# A nanobody on the helical surface of flagellin

The starting design was a 123-residue nanobody seated against a mostly helical surface of its target, a flagellin from Alphaproteobacteria. All structures and binding effects described here were computed, not measured.

Target sequence: MLSRAKPRDAYRQASFDARLLGSSRDELVLFCLEDFIDNLGQLELADRRFDHAARSRAITRCVTALTALELGIDRSAEMGATLAQFYGSAKNTLLNSIRQTDQGSVDSMKADFGDIANAFRQAMSG

Starting nanobody, numbered sequentially along the chain: EVQLVESGGGLVQPGGSLRLSCAASGFNFGGYYMSWVRQAPGKGLEWVAVINLLGNIIDYVDSVKGRFTISRDNAKKSLYLQMNSLRAEDTAVYYCARSYRRYYTGRFGIGVRGQGTLVTVSS

This is the structural model for those sequences.
């Protein structure tokens, strides 16, 4: 009796589980950074479409990604305190944006978090 | 409701110093890049300096490097510009401005600005 989920859903679930279970700390951090940036993009799209439900989902996913990033900070690393301040400030900005988004703030977060993600990619390559 | 109020301008001799202050209200100051921009008489706006939300990324226009120091105090919601070794060409109205980074280019943009404070460097 074969009662598995549809192939697309099984692929997504298996890929997600394998990434989280087999990944180093840096790989998990990079995943969360990319997820945060992607959900900032979804927030921008929802704003352009005046889609309040999609906007709320994007904010929630951004905050969830930031919370995971905060929990994953390597406190022994030189950048740990700086990262905590960046993640905390971004979370506060998003929570204050529930009613209205400031596009300059979103652009700055995308640029800054993109730089952080690039730093993790370089560290993983070297 | 966003407000930026500059102060500390005045008349100073060449080689002198001034410290500009900017009091911010009506927004989450600690979450924004901030800049000083200036406008000399009859000229357009010139970007002078930028500081990120933590104070650990700072940049200046070449003409003021080594003479001007931007700083911020997030607890006081205040931005500062220490101007030393002032020259006649530094004469301008100085504006505090809320700033941001453009995602695709990395260049800084200028948003809301204050009313400005006049700095005159003259013998």

All three binding loops took part. In CDR3, Arg101 formed salt bridges with target Asp112 and Asp115 and backbone hydrogen bonds with target Ser108. Its neighbors Tyr100 and Tyr103 lay along the same helix, as did Tyr33 of CDR1. The binder's Tyr32 and Arg98 held Asp102 in a target loop, while Leu54 of CDR2 rested against target Gln85 and Phe86. This design was the first template for mutation.

## Design 1

L53F/R98S/Y100S was expected to hurt binding and was set aside. In CDR3, the serines removed the charge that paired with target Asp102 and the ring that covered target Gly104. In CDR2, phenylalanine added bulk where Leu53 had grazed target Ser89 and Asp112. The variant could not be placed reliably, and any of the three changes might have been responsible.

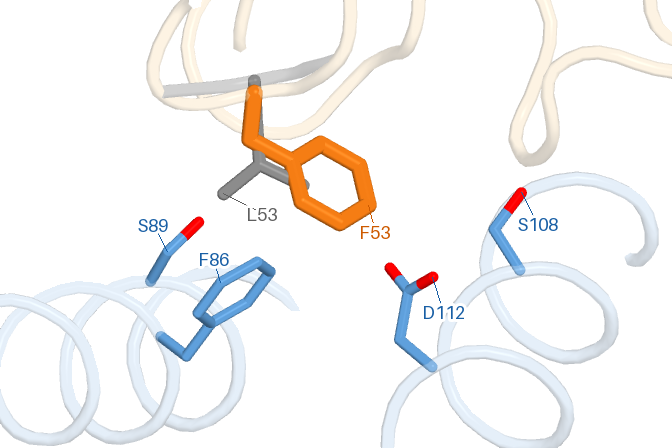
L53F laid onto the template's pose, with the old side chain gray, the new one orange, and target Phe86, Ser89, Ser108 and Asp112 blue. The close-ups each come from a single predicted structure, whose polar contacts are dashed; some don't hold up in repeat predictions, and the text doesn't count them.

## Design 2

With N28S/Y33P/L54D, the nanobody was less likely to bind, by the model. Asn28 of CDR1 had been peripheral, but proline could not replace Tyr33's hydrogen bond to target Asp112. Aspartate also put a charge where Leu54 had met the nonpolar ring of target Phe86, probably a poor match. No dependable complex emerged, and the template was kept.

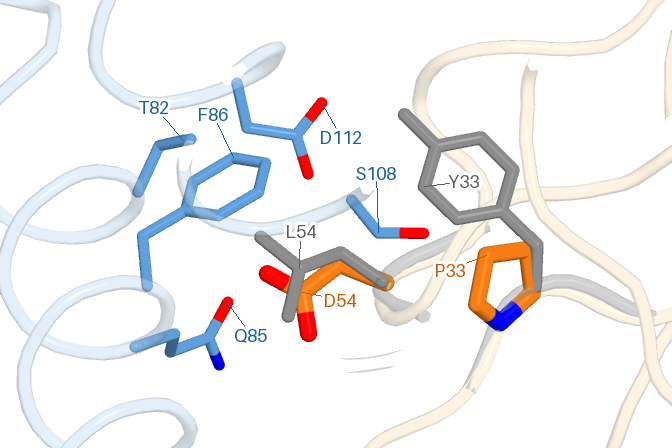
L54D and Y33P overlaid on the template's pose, near target Gln85, Phe86, Ser108 and Asp112.

## Design 3

Y32M/R98Y was expected to hurt and was not retained. Target Asp102 had received a hydrogen bond from the binder's Tyr32 and a salt bridge from its Arg98. Methionine offered no hydroxyl and tyrosine no positive charge, so the carboxylate may have lacked a good partner, although the new binding geometry was uncertain.

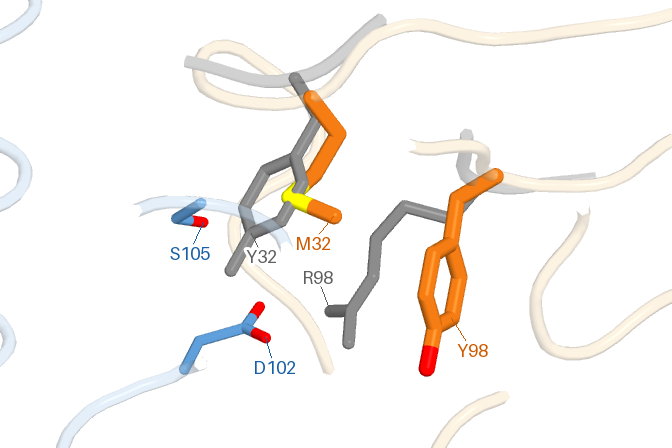
Y32M and R98Y with target Asp102 and Ser105.

## Design 4

Y33S alone made binding less likely, by the model, so the template stood. Tyr33 had laid its ring against target Ser108 and Asp112 while hydrogen-bonding to the latter. Serine kept a hydroxyl, yet the variant found no convincing placement, suggesting that the ring's surface and reach mattered.

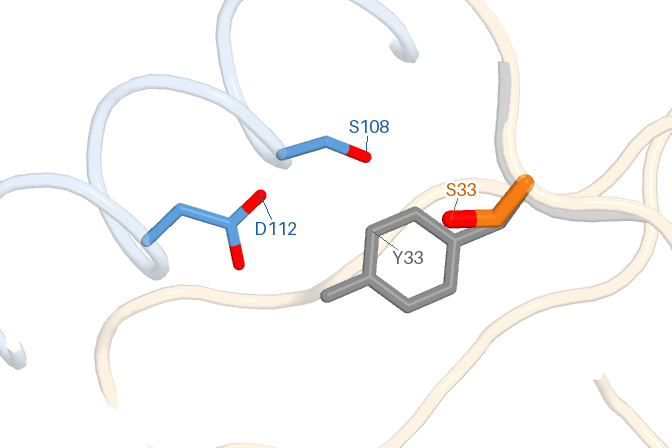
Y33S superimposed on the template's pose beside target Ser108 and Asp112.

## Design 5

The pair Y33N/Y100N was expected to hurt and was dropped. Small polar amides replaced the rings that had covered target Gly104, Ser108 and Asp112, and the binder's position became uncertain. This agreed with Y33S, but left the separate cost of losing Tyr100 unknown.

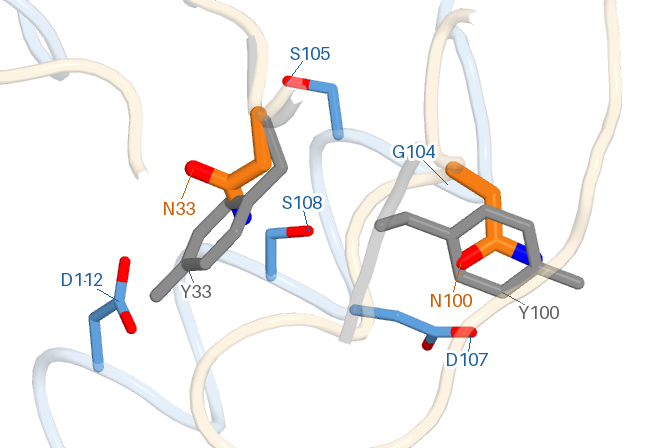
Y33N and Y100N laid onto the template's pose, with target Gly104, Ser108 and Asp112.

## Design 6

Y100R/R102G/Y103F left the nanobody less likely to bind, by the model. In CDR3, Tyr100 had covered target Gly104, Arg102 had brushed target Ala111, and Tyr103 had leaned on target Lys110 and Ala111. Phenylalanine preserved one ring, but the other was lost, and glycine may have loosened the loop. No trustworthy structure distinguished these effects, and the template stayed.

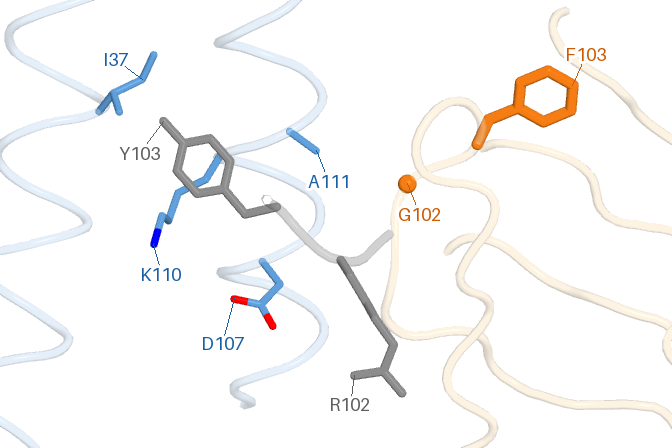
Y103F and R102G overlaid on the template's pose, near target Ile37, Asp107, Lys110 and Ala111.

## Design 7

R102K/Y104V/R107E was expected to hurt and was discarded. Of these CDR3 residues, only Arg102 had consistently reached the target, and then only lightly, at Ala111. The mutations removed a ring and reversed a charge, but the old contacts did not explain why the variant lacked a reliable placement.

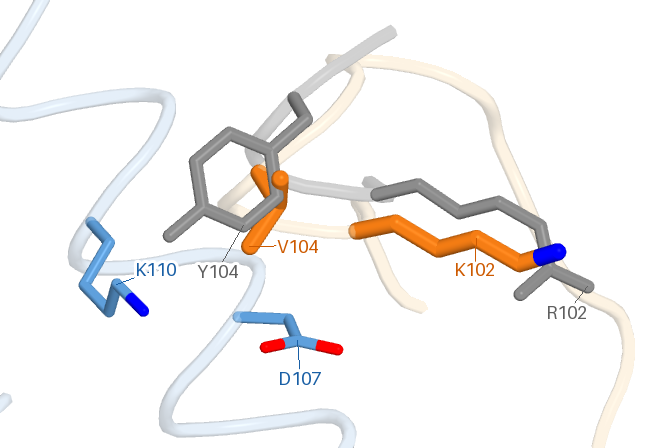
Y104V and R102K superimposed on the template's pose, with target Asp107 and Lys110.

## Design 8

N56I left the nanobody about as likely to bind as before, by the model, and was not adopted at this step. Whether amide or hydrocarbon, this CDR2 side chain only skimmed target Thr82. Elsewhere, the binder's Arg101 came near target Arg8, a potentially repulsive pairing.

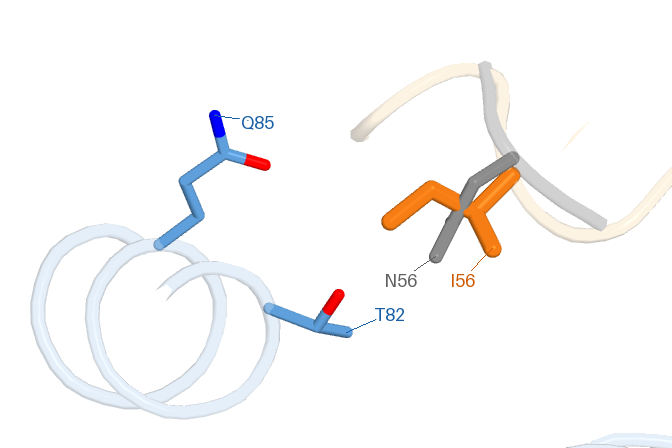
N56I near target Thr82 and Gln85, with the old binder laid onto the new pose.

## Design 9

G30D/Y32R/N56I made binding more likely, by the model, and became the template. The binder settled differently, with Arg32 lying against target Gly104 and forming a salt bridge to Asp102, where tyrosine had offered a hydrogen bond. The binder's Arg98 lost its own bridge to that aspartate, while its Gly31 gained a backbone hydrogen bond to target Ser105.

Ile56 lightly met target Thr82, Gln85 and Phe86, and binder Asp30 made no lasting contact. Because N56I alone had been neutral, the CDR1 changes probably contributed, though neither was tested separately.

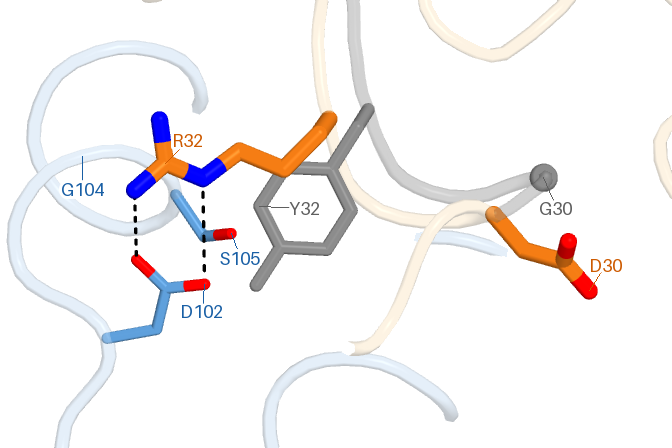
Y32R and G30D with target Asp102, Gly104 and Ser105.

## Design 10

On the new template, N28S/R32L/R102D was expected to hurt greatly and was rejected. Leucine could not sustain Arg32's salt bridge to target Asp102. The binder's Asn28 and Arg102 had made only glancing contacts, but an aspartate next to Arg101 may have been repelled by the acidic target helix. The complex could not be modelled with confidence.

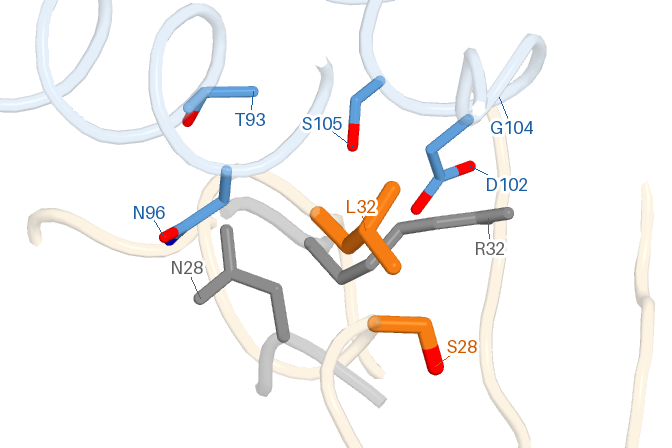
R32L and N28S laid onto the template's pose, near target Thr93, Asn96, Asp102 and Gly104.

## Design 11

By the model, G31M/R32L/Y103R was far less likely to bind, and the template was unchanged. Leucine again removed the partner of target Asp102. Methionine added bulk where Gly31's backbone had bonded to target Ser105, and arginine brought a like charge to where Tyr103 had met target Lys110. No clear binding mode remained. R32L was common to this design and the previous one, making it a plausible but unproven cause.

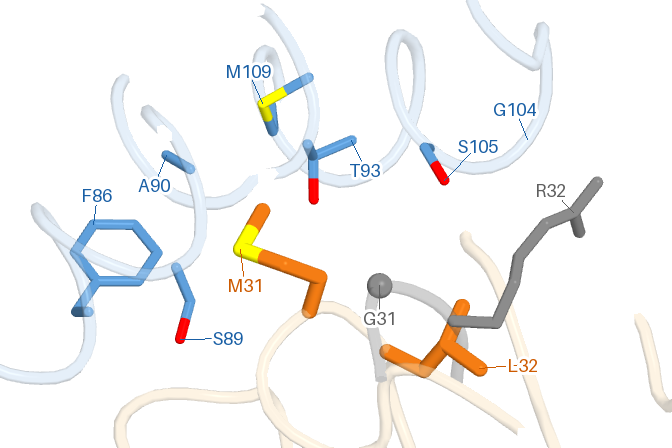
G31M and R32L with target residues including Ser89, Thr93, Gly104 and Ser105.

## Design 12

The single mutation L53P was expected to help and was carried forward. Like leucine, proline made only slight contact with target Ser89, so the contacts did not explain the gain. Its ring restricts the backbone and may have steadied CDR2 in a useful shape.

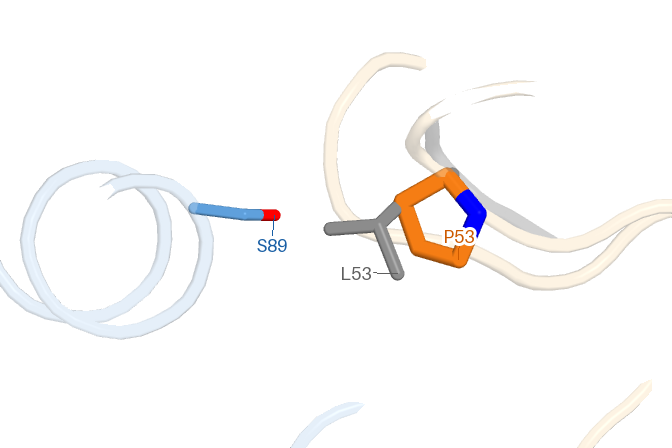
L53P beside target Ser89, with the old binder overlaid on the new pose.

## Design 13

I57T lowered the modelled likelihood of binding, so isoleucine stayed. Ile57 of CDR2 had pressed against target Phe86, whereas the smaller, more polar threonine held no persistent contact. Neighboring Ile56 also lost its hold on that ring. Although binder Arg32 gained contact with target Ser105, this apparently did not repay the loss of hydrophobic cover.

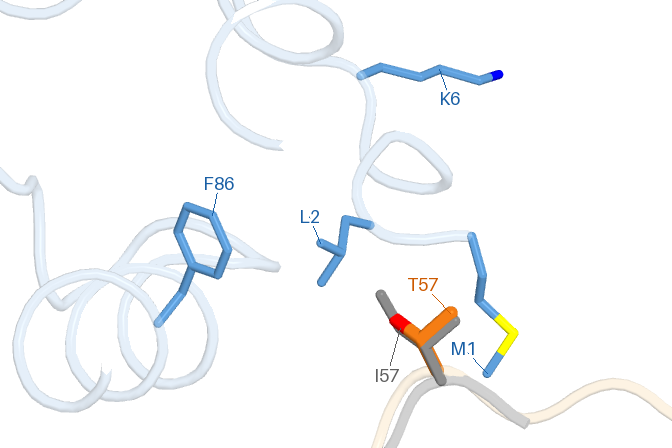
I57T with target Met1, Leu2, Lys6 and Phe86.

## Design 14

P53K was expected to hurt severely and was not kept. Pro53 had sat lightly against target Ser89, and with lysine the binder had no well-defined position. Since leucine had been tolerated, losing proline's rigidity seemed an incomplete explanation. A long, charged side chain probably suited this site poorly.

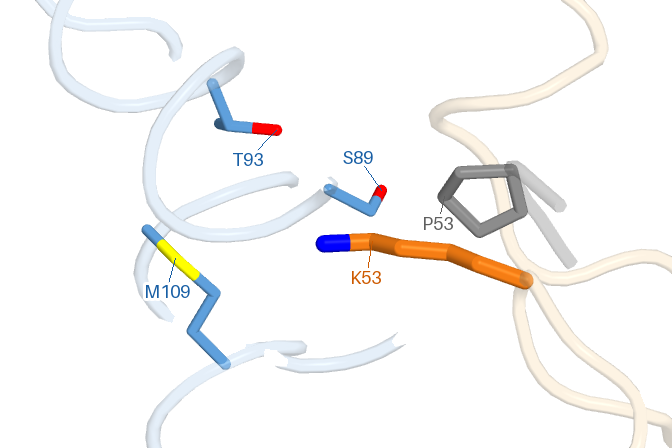
P53K with target Ser89, Thr93 and Met109.

## Design 15

With R107G/F108W, binding was less likely, by the model, and the template remained. Neither CDR3 position engaged the target consistently, before or after. A flexible glycine beside a larger ring might have altered the loop, but the contacts offered no explanation.

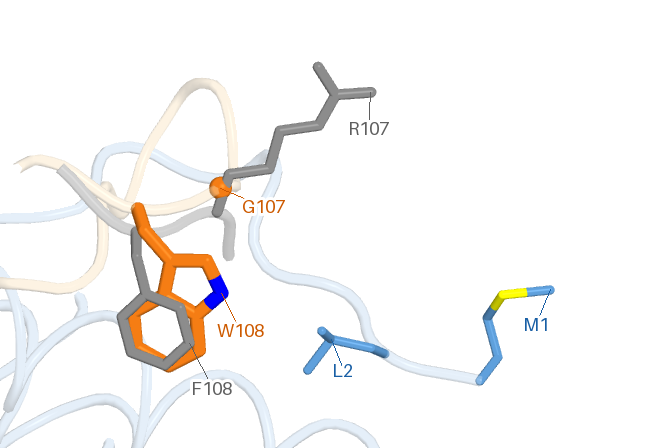
F108W and R107G with target Met1 and Leu2.

## Design 16

R107T/G111D was expected to help greatly and was adopted. Neither the old nor the new CDR3 residues held on to the target, yet the nanobody moved on its surface. Removing a positive charge, adding a negative one or constraining a former glycine may have reshaped the loop. The effect appeared indirect, and neither mutation could be credited alone.

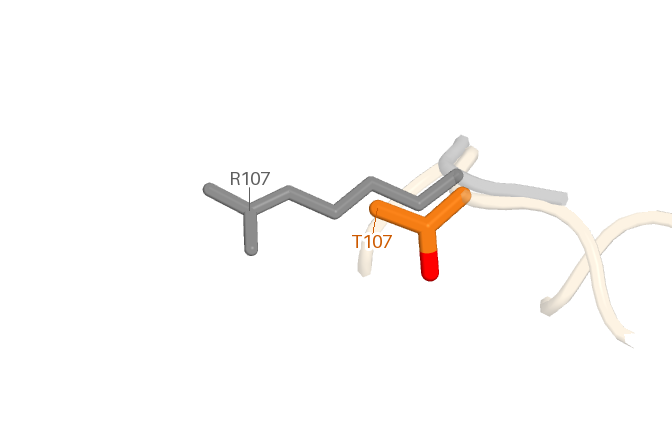
R107T with the old binder laid onto the new pose and no target residue near enough to draw.

## The final design and what the predictions favored

Design 16 was the best overall, carrying G30D/Y32R/L53P/N56I/R107T/G111D. By the model, it was far more likely to bind than the starting nanobody, and its interface was confidently predicted.

Final sequence: EVQLVESGGGLVQPGGSLRLSCAASGFNFDGRYMSWVRQAPGKGLEWVAVINPLGIIIDYVDSVKGRFTISRDNAKKSLYLQMNSLRAEDTAVYYCARSYRRYYTGTFGIDVRGQGTLVTVSS

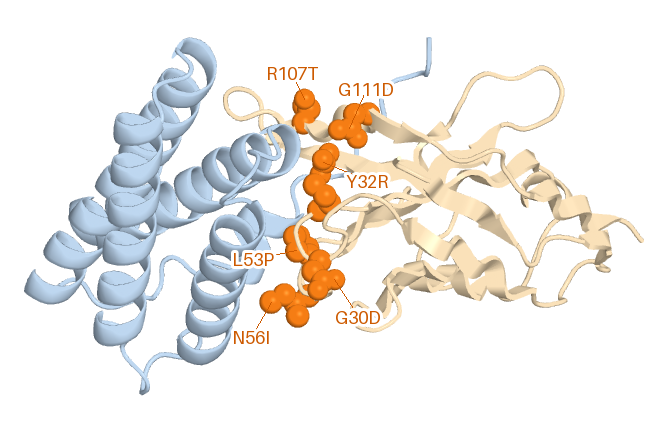
The whole final complex, with flagellin pale blue, the nanobody pale orange and side chains that differ from the start as orange spheres.

The predictions favored positive side chains aimed at the target's aspartates: binder Arg32 at Asp102, and binder Arg101 at Asp112 and Asp115. Backbone hydrogen bonds from Gly31 and Arg101 reached target Ser105 and Ser108. Aromatic rings lined this helix, with the clearest evidence for binder Tyr33, while Tyr100 and Tyr103 were changed only in combinations.

Around target Phe86, they favored a hydrophobic CDR2 patch of Leu54, Ile56 and Ile57, preceded by Pro53. Away from the interface, binder Thr107 and Asp111 were favored as a pair.

The changes to avoid, by the model, were shrinking the binder's Tyr33, making Ile57 polar and placing lysine at position 53. Combined mutations also argued against leaving target Asp102 without a positive partner.